# Substitutions in a nanobody against Thermotogae Cas2

The target was the CRISPR-associated endoribonuclease Cas2 from Thermotogae.

Target sequence: MYLIMIYDVNKKRVGKVLKVARKYLKWVQNSVLEGKITKSNFETLRNQILSIIDEDEDTIYWYILEPEFVPYRKIYGNKKINVTNII

Starting nanobody sequence: QLQLVESGGGLVQPGGSLRLSCAASGFTFSDYLMAWVRQPHGKGLEYIATITRVGDVPYYSDSVKGRFTISRDNAKNTLYLQMNSLKPEDTAMYYCARLDFTPRGLKEYKGQGTQVTVSS

Here is the predicted structure of the unmutated complex.
Amino acid sequence: MYLIMIYDVNKKRVGKVLKVARKYLKWVQNSVLEGKITKSNFETLRNQILSIIDEDEDTIYWYILEPEFVPYRKIYGNKKINVTNII
Amino acid sequence: QLQLVESGGGLVQPGGSLRLSCAASGFTFSDYLMAWVRQPHGKGLEYIATITRVGDVPYYSDSVKGRFTISRDNAKNTLYLQMNSLKPEDTAMYYCARLDFTPRGLKEYKGQGTQVTVSS
């Protein structure tokens, strides 16, 4: 799958989030990392990010591109967790 | 201002080939994932192919996989769709789309489209 990660993380935690995320993804723009990832590695990345962020202050947005290709979004953090097909 | 101009459509027999082009202007082309979207007459939009910012990873719907090839030339600000083994079911308006992934959702900007008609 191809994963796009958008982050809104407090500066005191953002360095740790980026250190973890760059193991799997390329930093391509302000607050955006993306790349190819396996489902297993995505679950590992997600769990590591959740262990670092403050759910009351921080938010991570995930867009997942699949071979049957309809983009959809997951939200973790201070918002409810959703999977949405957008378009 | 942002512009996407599709070209290369036309009438072709079943089994034939067409190459679509999309000229992009008014934005930094290489900063965006791009897609081809089609709309058969009287039907909804269908995403058929998507390509990453640098052009290294394409994605295809099952309906076109193995027959269509998406590519991009970031130096020419141009998106391409090579369509082979065309079928009557491929008859549609084809749109080039810029994909904006935002915290609020995926936002899509399309051109005016180019018609592809596959008929004997």
């Amino acid at each position: 799958m191809y994963l796009i990660m958008i982050y809104d993380v407090n500066k005191k935690r953002v360095g740790k989030v980026l250190k973890v995320a760059r193991k799997y993804l390329k930093w391509v723009q302000n607050s955006v990392l993306e790349g190819k990832i396996t489902k297993s590695n995505f679950e590992t990345l997600r769990n590591q990010i959740l262990s670092i962020i403050d759910e009351d202050e921080d938010t991570i947005y995930w867009y997942i591109l699949e071979p049957e290709f309809v983009p959809y979004r997951k939200i973790y953090g201070n918002k409810k967790i959703n999977v949405t097909n957008i378009i | 201002q942002l512009q996407l101009v599709e070209s290369g459509g036309g009438l072709v027999q079943p089994g034939g080939s067409l190459r679509l082009s999309c000229a992009a202007s008014g934005f930094t082309f290489s900063d965006y994932l791009m897609a081809w979207v089609r709309q058969p007459h009287g039907k909804g939009l269908e995403y058929i192919a998507t390509i990453t910012r640098v052009g290294d990873v394409p994605y295809y719907s099952d309906s076109v996989k193995g027959r269509f090839t998406i590519s991009r030339d970031n130096a020419k600000n141009t998106l391409y769709l090579q369509m082979n083994s065309l079928k009557p079911e491929d008859t549609a308006m084809y749109y080039c789309a810029r994909l904006d992934f935002t915290p609020r959702g995926l936002k899509e900007y399309k051109g005016q489209g180019t018609q592809v008609t596959v008929s004997s």

All structures, and all verdicts on whether a substitution helped binding, were computed rather than measured.

## Ser30Gly + Leu33Asn

Ser30Gly + Leu33Asn gave a poorer predicted binder than the start, which remained the working design. Binder Leu33 had rested against target Ile4, while Ser30 had no consistent partner. The variant could not be placed reliably on Cas2, so lost hydrophobic contact was only a possible cause.

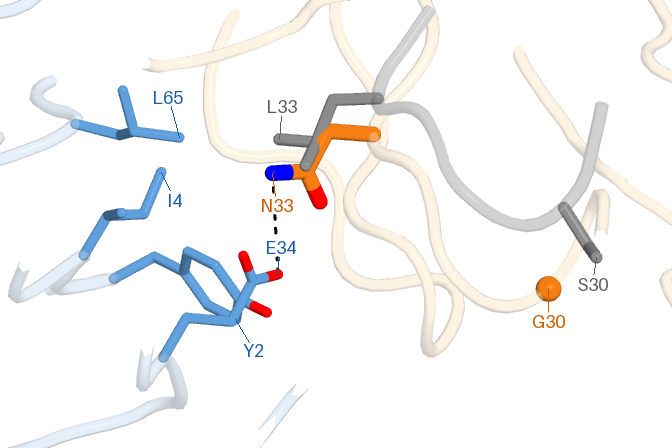
Leu33Asn and Ser30Gly with target Tyr2, Ile4, Glu34 and Leu65; close-ups show old side chains in gray, new ones in orange and target residues in blue. In every panel, a dashed line is a polar contact in that particular model; some don't hold up in repeat predictions, and the text doesn't count them.

## Gly55Asp + Pro58Lys + Arg104Gly

Gly55Asp + Pro58Lys + Arg104Gly was computed to be favorable and became the working design. Binder Asp55 formed a salt bridge with target Lys26 where glycine had made no lasting contact, and neighboring Val54 settled against target Tyr2, Lys26 and Glu34. Binder position 58 stayed unengaged, and 104 still only grazed target Arg73. The charge pair plausibly helped, though it was not tested alone.

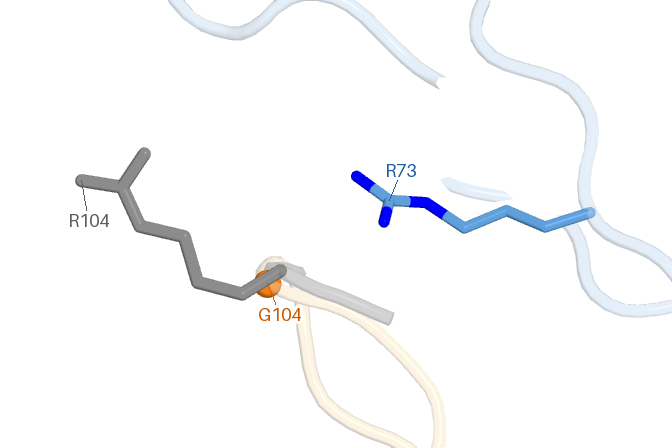
Arg104Gly with target Arg73.

## Val57Gly + Thr102Lys + Pro103Gly

Val57Gly + Thr102Lys + Pro103Gly made a far poorer predicted binder, with no dependable pose. Binder Val57 had contacted target Tyr2 and Lys36, Pro103 had covered target Ile6 and Tyr61, and Thr102 had hydrogen-bonded through its backbone to target Tyr63. The glycines probably removed packing surface and loosened both loops.

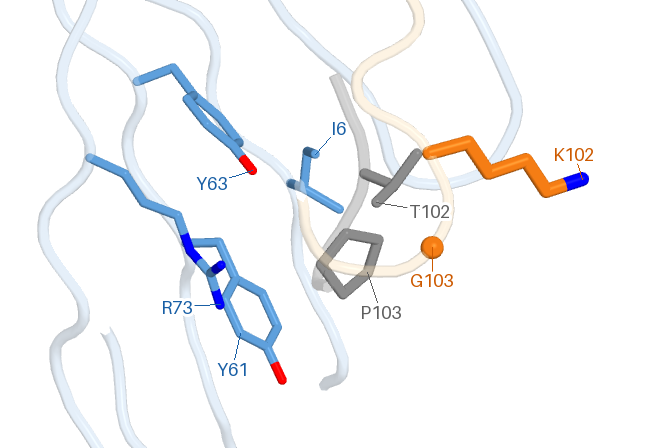
Pro103Gly and Thr102Lys overlaid on the earlier pose, with target Ile6, Tyr61, Tyr63 and Arg73.

## Val54Phe + Gly105Glu + Leu106Tyr

Val54Phe + Gly105Glu + Leu106Tyr was computed to be strongly unfavorable, and its placement was uncertain. All three side chains grew. That may have crowded binder position 54 against target Tyr2, Lys26 and Glu34, or disturbed the backbone hydrogen bond from binder Gly105 to target Tyr63.

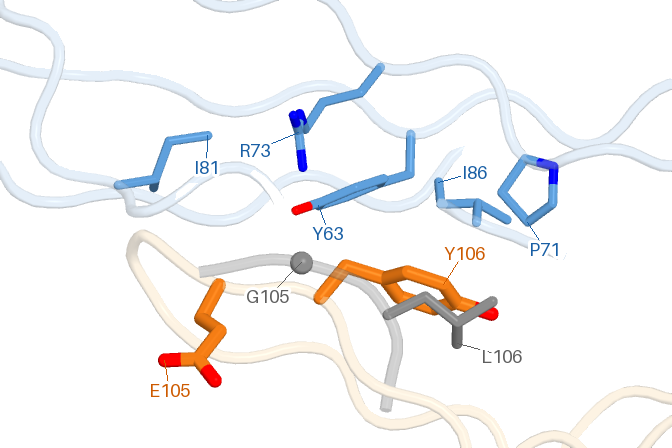
Leu106Tyr and Gly105Glu with target Tyr63, Pro71, Arg73 and Ile86.

## Thr50Leu + Phe101Leu

With Thr50Leu + Phe101Leu, the nanobody was a poorer predicted binder. Binder Thr50 had packed against target Phe69, which Leu50 only brushed. Binder Leu101 kept phenylalanine's contacts with target Ile4 and Tyr63 but lost Leu65. Hydrophobic character apparently did not compensate for altered shape at one or both sites.

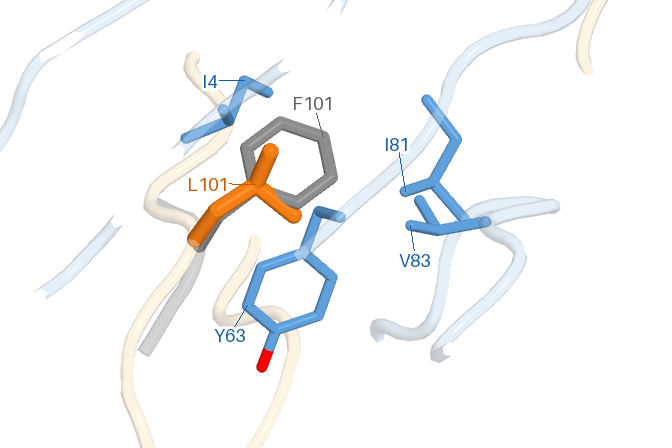
Phe101Leu, with the old binder overlaid on the new pose, beside target Ile4, Tyr63, Ile81 and Val83.

## Thr52Phe + Arg53Asp + Gly105Tyr

A much poorer predicted binder, lacking a credible pose, came from Thr52Phe + Arg53Asp + Gly105Tyr. Binder Arg53 had formed a salt bridge with target Glu34, which aspartate would be expected to repel. Aromatic rings may also have been too large where binder Thr52 met target Tyr2 and binder Gly105 met target Tyr63.

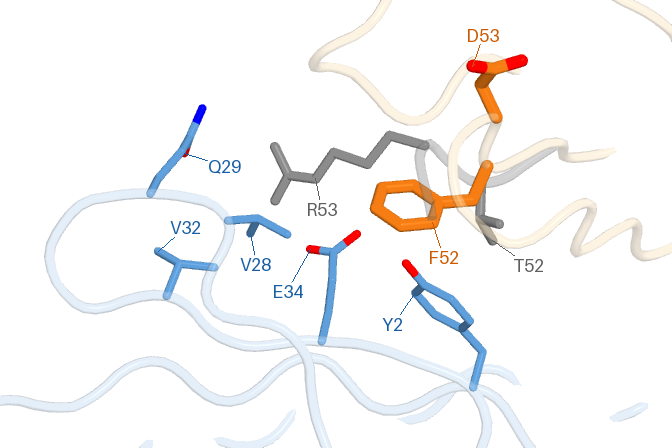
Thr52Phe and Arg53Asp overlaid on the earlier pose, with target Tyr2, Val28, Gln29 and Glu34.

## Arg53Lys + Pro103Ile + Leu106Tyr

Arg53Lys + Pro103Ile + Leu106Tyr was computed to be highly unfavorable. Lysine preserved the positive charge facing target Glu34, but not arginine's reach or hydrogen-bonding geometry. The other substitutions reshaped the binder loop lying over target Ile6 and Tyr61. Without a trustworthy model of the complex, the cause remained unresolved.

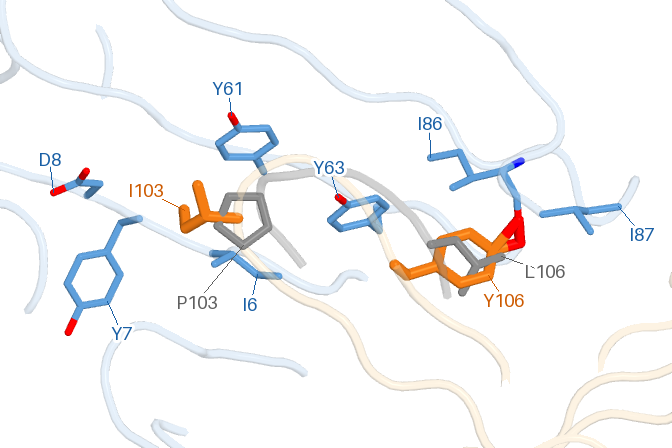
Leu106Tyr and Pro103Ile with target Ile6, Tyr61, Tyr63 and Ile86.

## Phe101Ile + Pro103Tyr

Phe101Ile + Pro103Tyr produced a far poorer predicted binder that could not be positioned with confidence. Binder Phe101 had lain against target Ile4, Tyr63 and Leu65, and Pro103 against target Ile6 and Tyr61. Removing an aromatic ring at one site and adding one at the other probably spoiled the loop's fit.

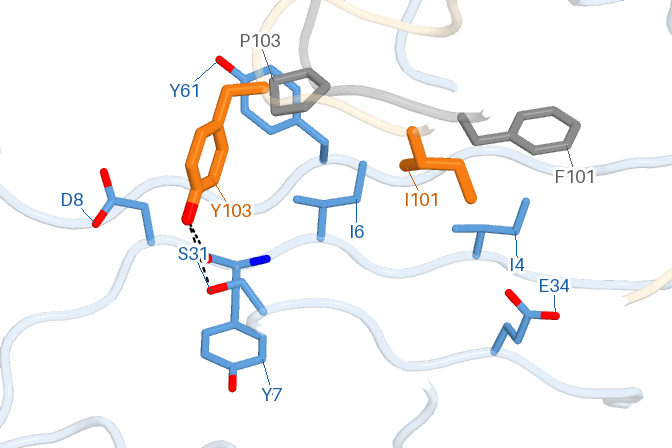
Pro103Tyr and Phe101Ile with target Ile4, Ile6 and Tyr61.

## Pro103Arg

Pro103Arg was computed to be roughly neutral and was not carried forward. Binder Arg103 retained the packing against target Tyr61 and the backbone hydrogen bond to target Arg73. It exchanged contact with target Ile6 for a hydrogen bond to the backbone of target Tyr7, perhaps an even trade. Proline itself thus appeared dispensable.

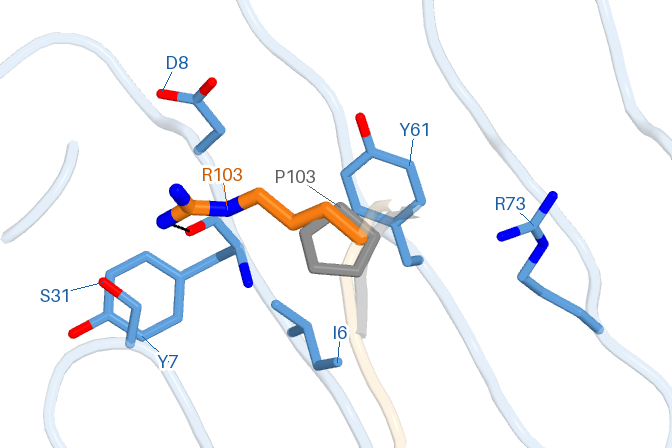
Pro103Arg with target Ile6, Tyr7, Tyr61 and Arg73.

## Leu33Asp + Gly104Arg

The Leu33Asp + Gly104Arg design was a much poorer predicted binder, with no reliable pose. Binder Leu33 had lightly touched target Tyr2, Ile4, Glu34 and Leu65, so aspartate probably brought a negative charge among nonpolar groups and beside another carboxylate. Restoring binder Arg104 near target Arg73 may have added repulsion.

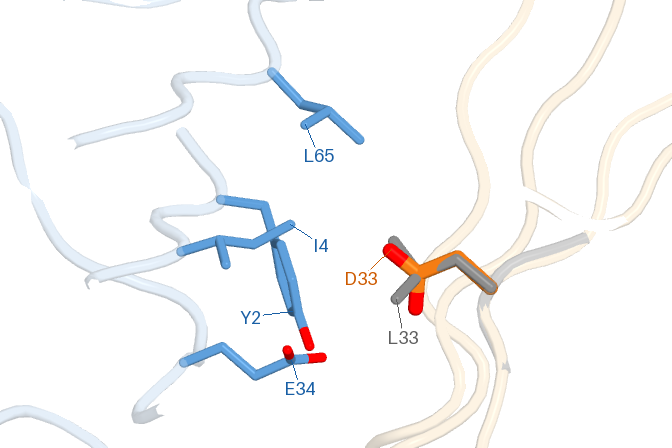
Leu33Asp overlaid on the earlier pose, with target Tyr2, Ile4, Glu34 and Leu65.

## Ser30Gly + Asp31Asn

Ser30Gly + Asp31Asn yielded a better predicted binder, and both substitutions entered the working design. Binder Asp31 had skimmed target Gln29, and neither new residue contacted Cas2 consistently. Binder Val54 gained a backbone hydrogen bond to target Tyr2, suggesting an indirect adjustment, but the local contacts did not explain the gain.

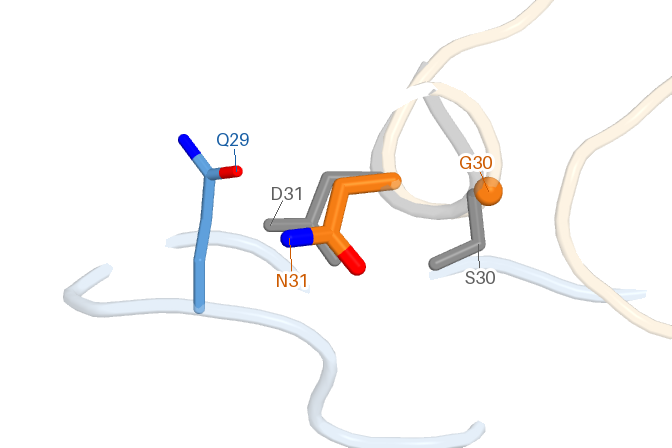
Asp31Asn and Ser30Gly with target Gln29.

## Thr52Trp + Thr102Ile + Leu106Met

Thr52Trp + Thr102Ile + Leu106Met was computed to be very unfavorable and left the pose undetermined. The original residues had engaged target Tyr2, Tyr63 and Ile86, respectively. Tryptophan was the largest increase in size and may have crowded target Tyr2, although its effect could not be separated from the others.

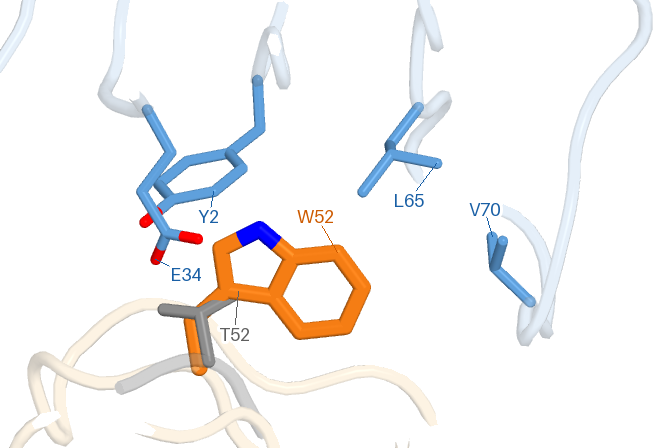
Thr52Trp with target Tyr2, Glu34, Leu65 and Val70.

## Leu33Asp + Val54Gly + Asp56Gly

Combining Leu33Asp + Val54Gly + Asp56Gly gave a far poorer predicted binder without a convincing pose. Binder Leu33 had met target Ile4, and Val54 had nestled against target Tyr2, Lys26 and Glu34. Losing both nonpolar side chains was a plausible cause, whereas binder Asp56 had no regular contact to lose.

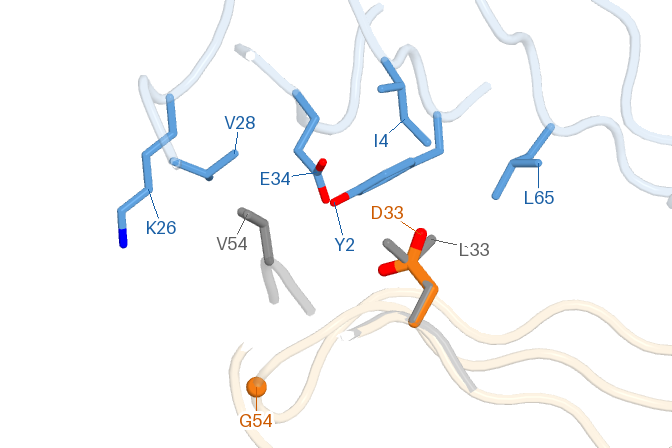
Val54Gly and Leu33Asp overlaid on the earlier pose, with target Tyr2, Ile4, Lys26 and Glu34.

## Thr102Trp

On its own, Thr102Trp was computed to be strongly unfavorable. The backbone hydrogen bond to target Tyr63 survived, and binder Asp55 even gained a hydrogen bond to the backbone of target Lys36. These contacts did not account for the loss; the bulky indole may have strained the loop.

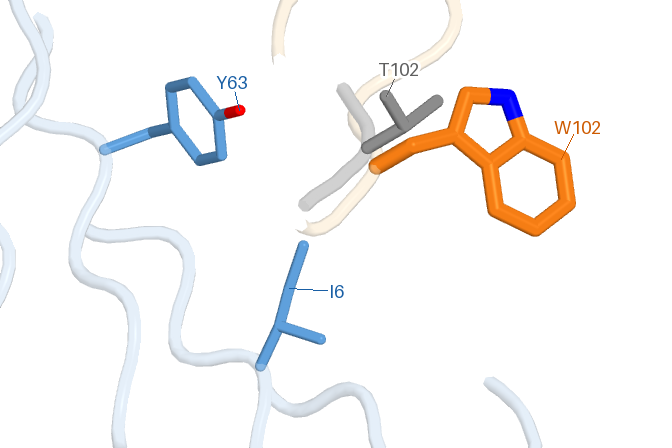
Thr102Trp with target Ile6 and Tyr63.

## Thr52Tyr + Val54His

Thr52Tyr + Val54His resulted in a much poorer predicted binder whose placement was unclear. Binder Thr52 and Val54 had both pressed against target Tyr2. Replacing these compact, branched side chains with rings probably overfilled the space around it.

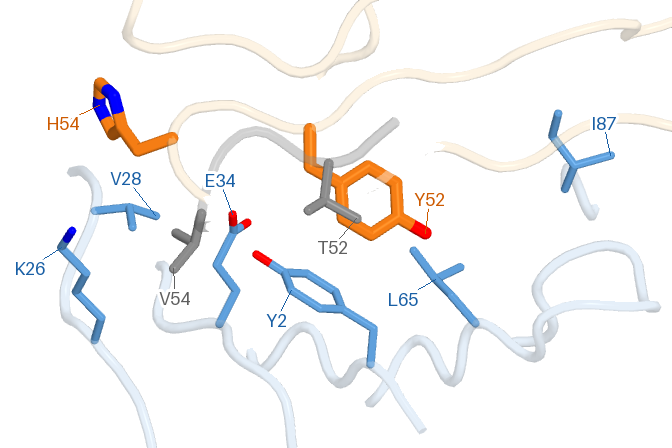
Val54His and Thr52Tyr with target Tyr2, Lys26 and Glu34.

## Leu33Asn + Pro103Gly

Leu33Asn + Pro103Gly was computed to be highly unfavorable, and no dependable complex emerged. Binder Leu33 had contacted target Ile4, and Pro103 target Ile6 and Tyr61. Unlike the tolerated arginine, glycine at 103 offered no replacement side chain and added flexibility, which may have contributed.

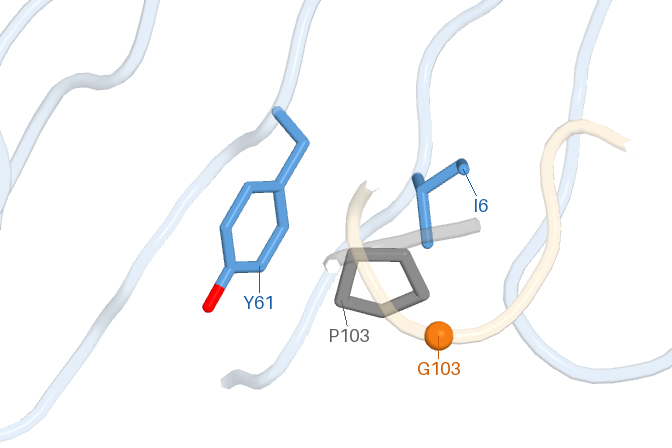
Pro103Gly overlaid on the earlier pose, with target Ile6 and Tyr61.

## Leu33Asn

Leu33Asn alone made a better predicted binder and was kept. Binder Asn33 gave up packing against target Ile4 for a hydrogen bond to target Glu34, whose carboxylate suits a neutral amide donor. This implicated Pro103Gly in the preceding loss. The working design now contained Ser30Gly + Leu33Asn, the pair computed to be unfavorable at the outset, so its effect apparently depended on the intervening substitutions.

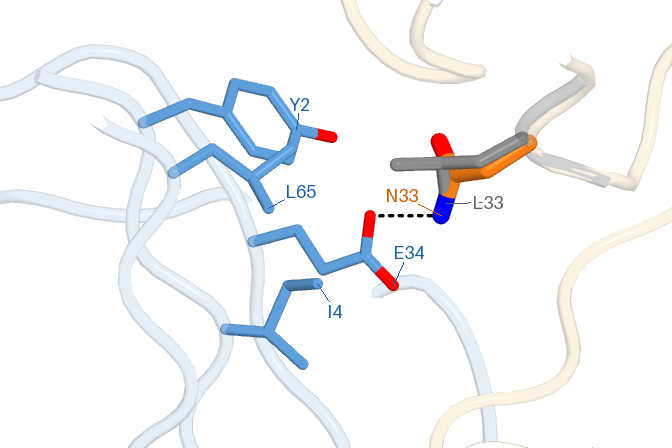
Leu33Asn with target Tyr2, Ile4, Glu34 and Leu65.

## Ser30Gly + Asp31Asn + Leu33Asn + Gly55Asp + Pro58Lys + Arg104Gly

The best design carried these six substitutions. It was a far better predicted binder than the start, although its interface was modelled with only moderate confidence.

Final sequence: QLQLVESGGGLVQPGGSLRLSCAASGFTFGNYNMAWVRQPHGKGLEYIATITRVDDVKYYSDSVKGRFTISRDNAKNTLYLQMNSLKPEDTAMYYCARLDFTPGGLKEYKGQGTQVTVSS

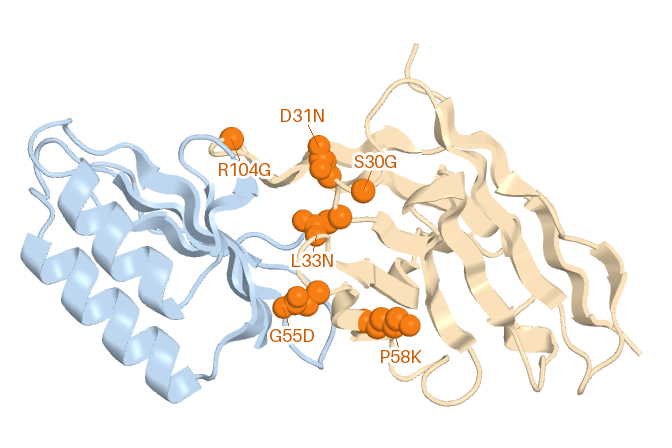
The whole final complex, with the target pale blue, the binder pale orange and side chains that differ from the start as orange spheres.

Around target Tyr2, the predictions favored compact binder residues, Thr52, Val54 and Val57, alongside binder Tyr59, which hydrogen-bonded to that tyrosine's backbone. Binder Tyr59 and Tyr47 also covered target Phe69, though neither was varied. The target's charged residues were best served by complementary partners: binder Arg53 and Asn33 for target Glu34, and possibly binder Asp55 for target Lys26, although that salt bridge was absent from the final contacts.

Across target Ile4, Ile6, Tyr61 and Tyr63, the favored binder loop had an aromatic Phe101, a small Thr102 and a side chain at 103 able to reach target Tyr61, either proline or arginine. Binder residues 102 to 105 supplied backbone hydrogen bonds to target Tyr63 and Arg73, with glycines at 104 and 105, and binder Leu106 met target Ile86.

The predictions argued most directly against tryptophan at binder position 102. They also disfavored rings at 52 and 54, aspartate at 33 or 53, glycine at 103 and large side chains at 105, though those warnings came from designs with several substitutions at once.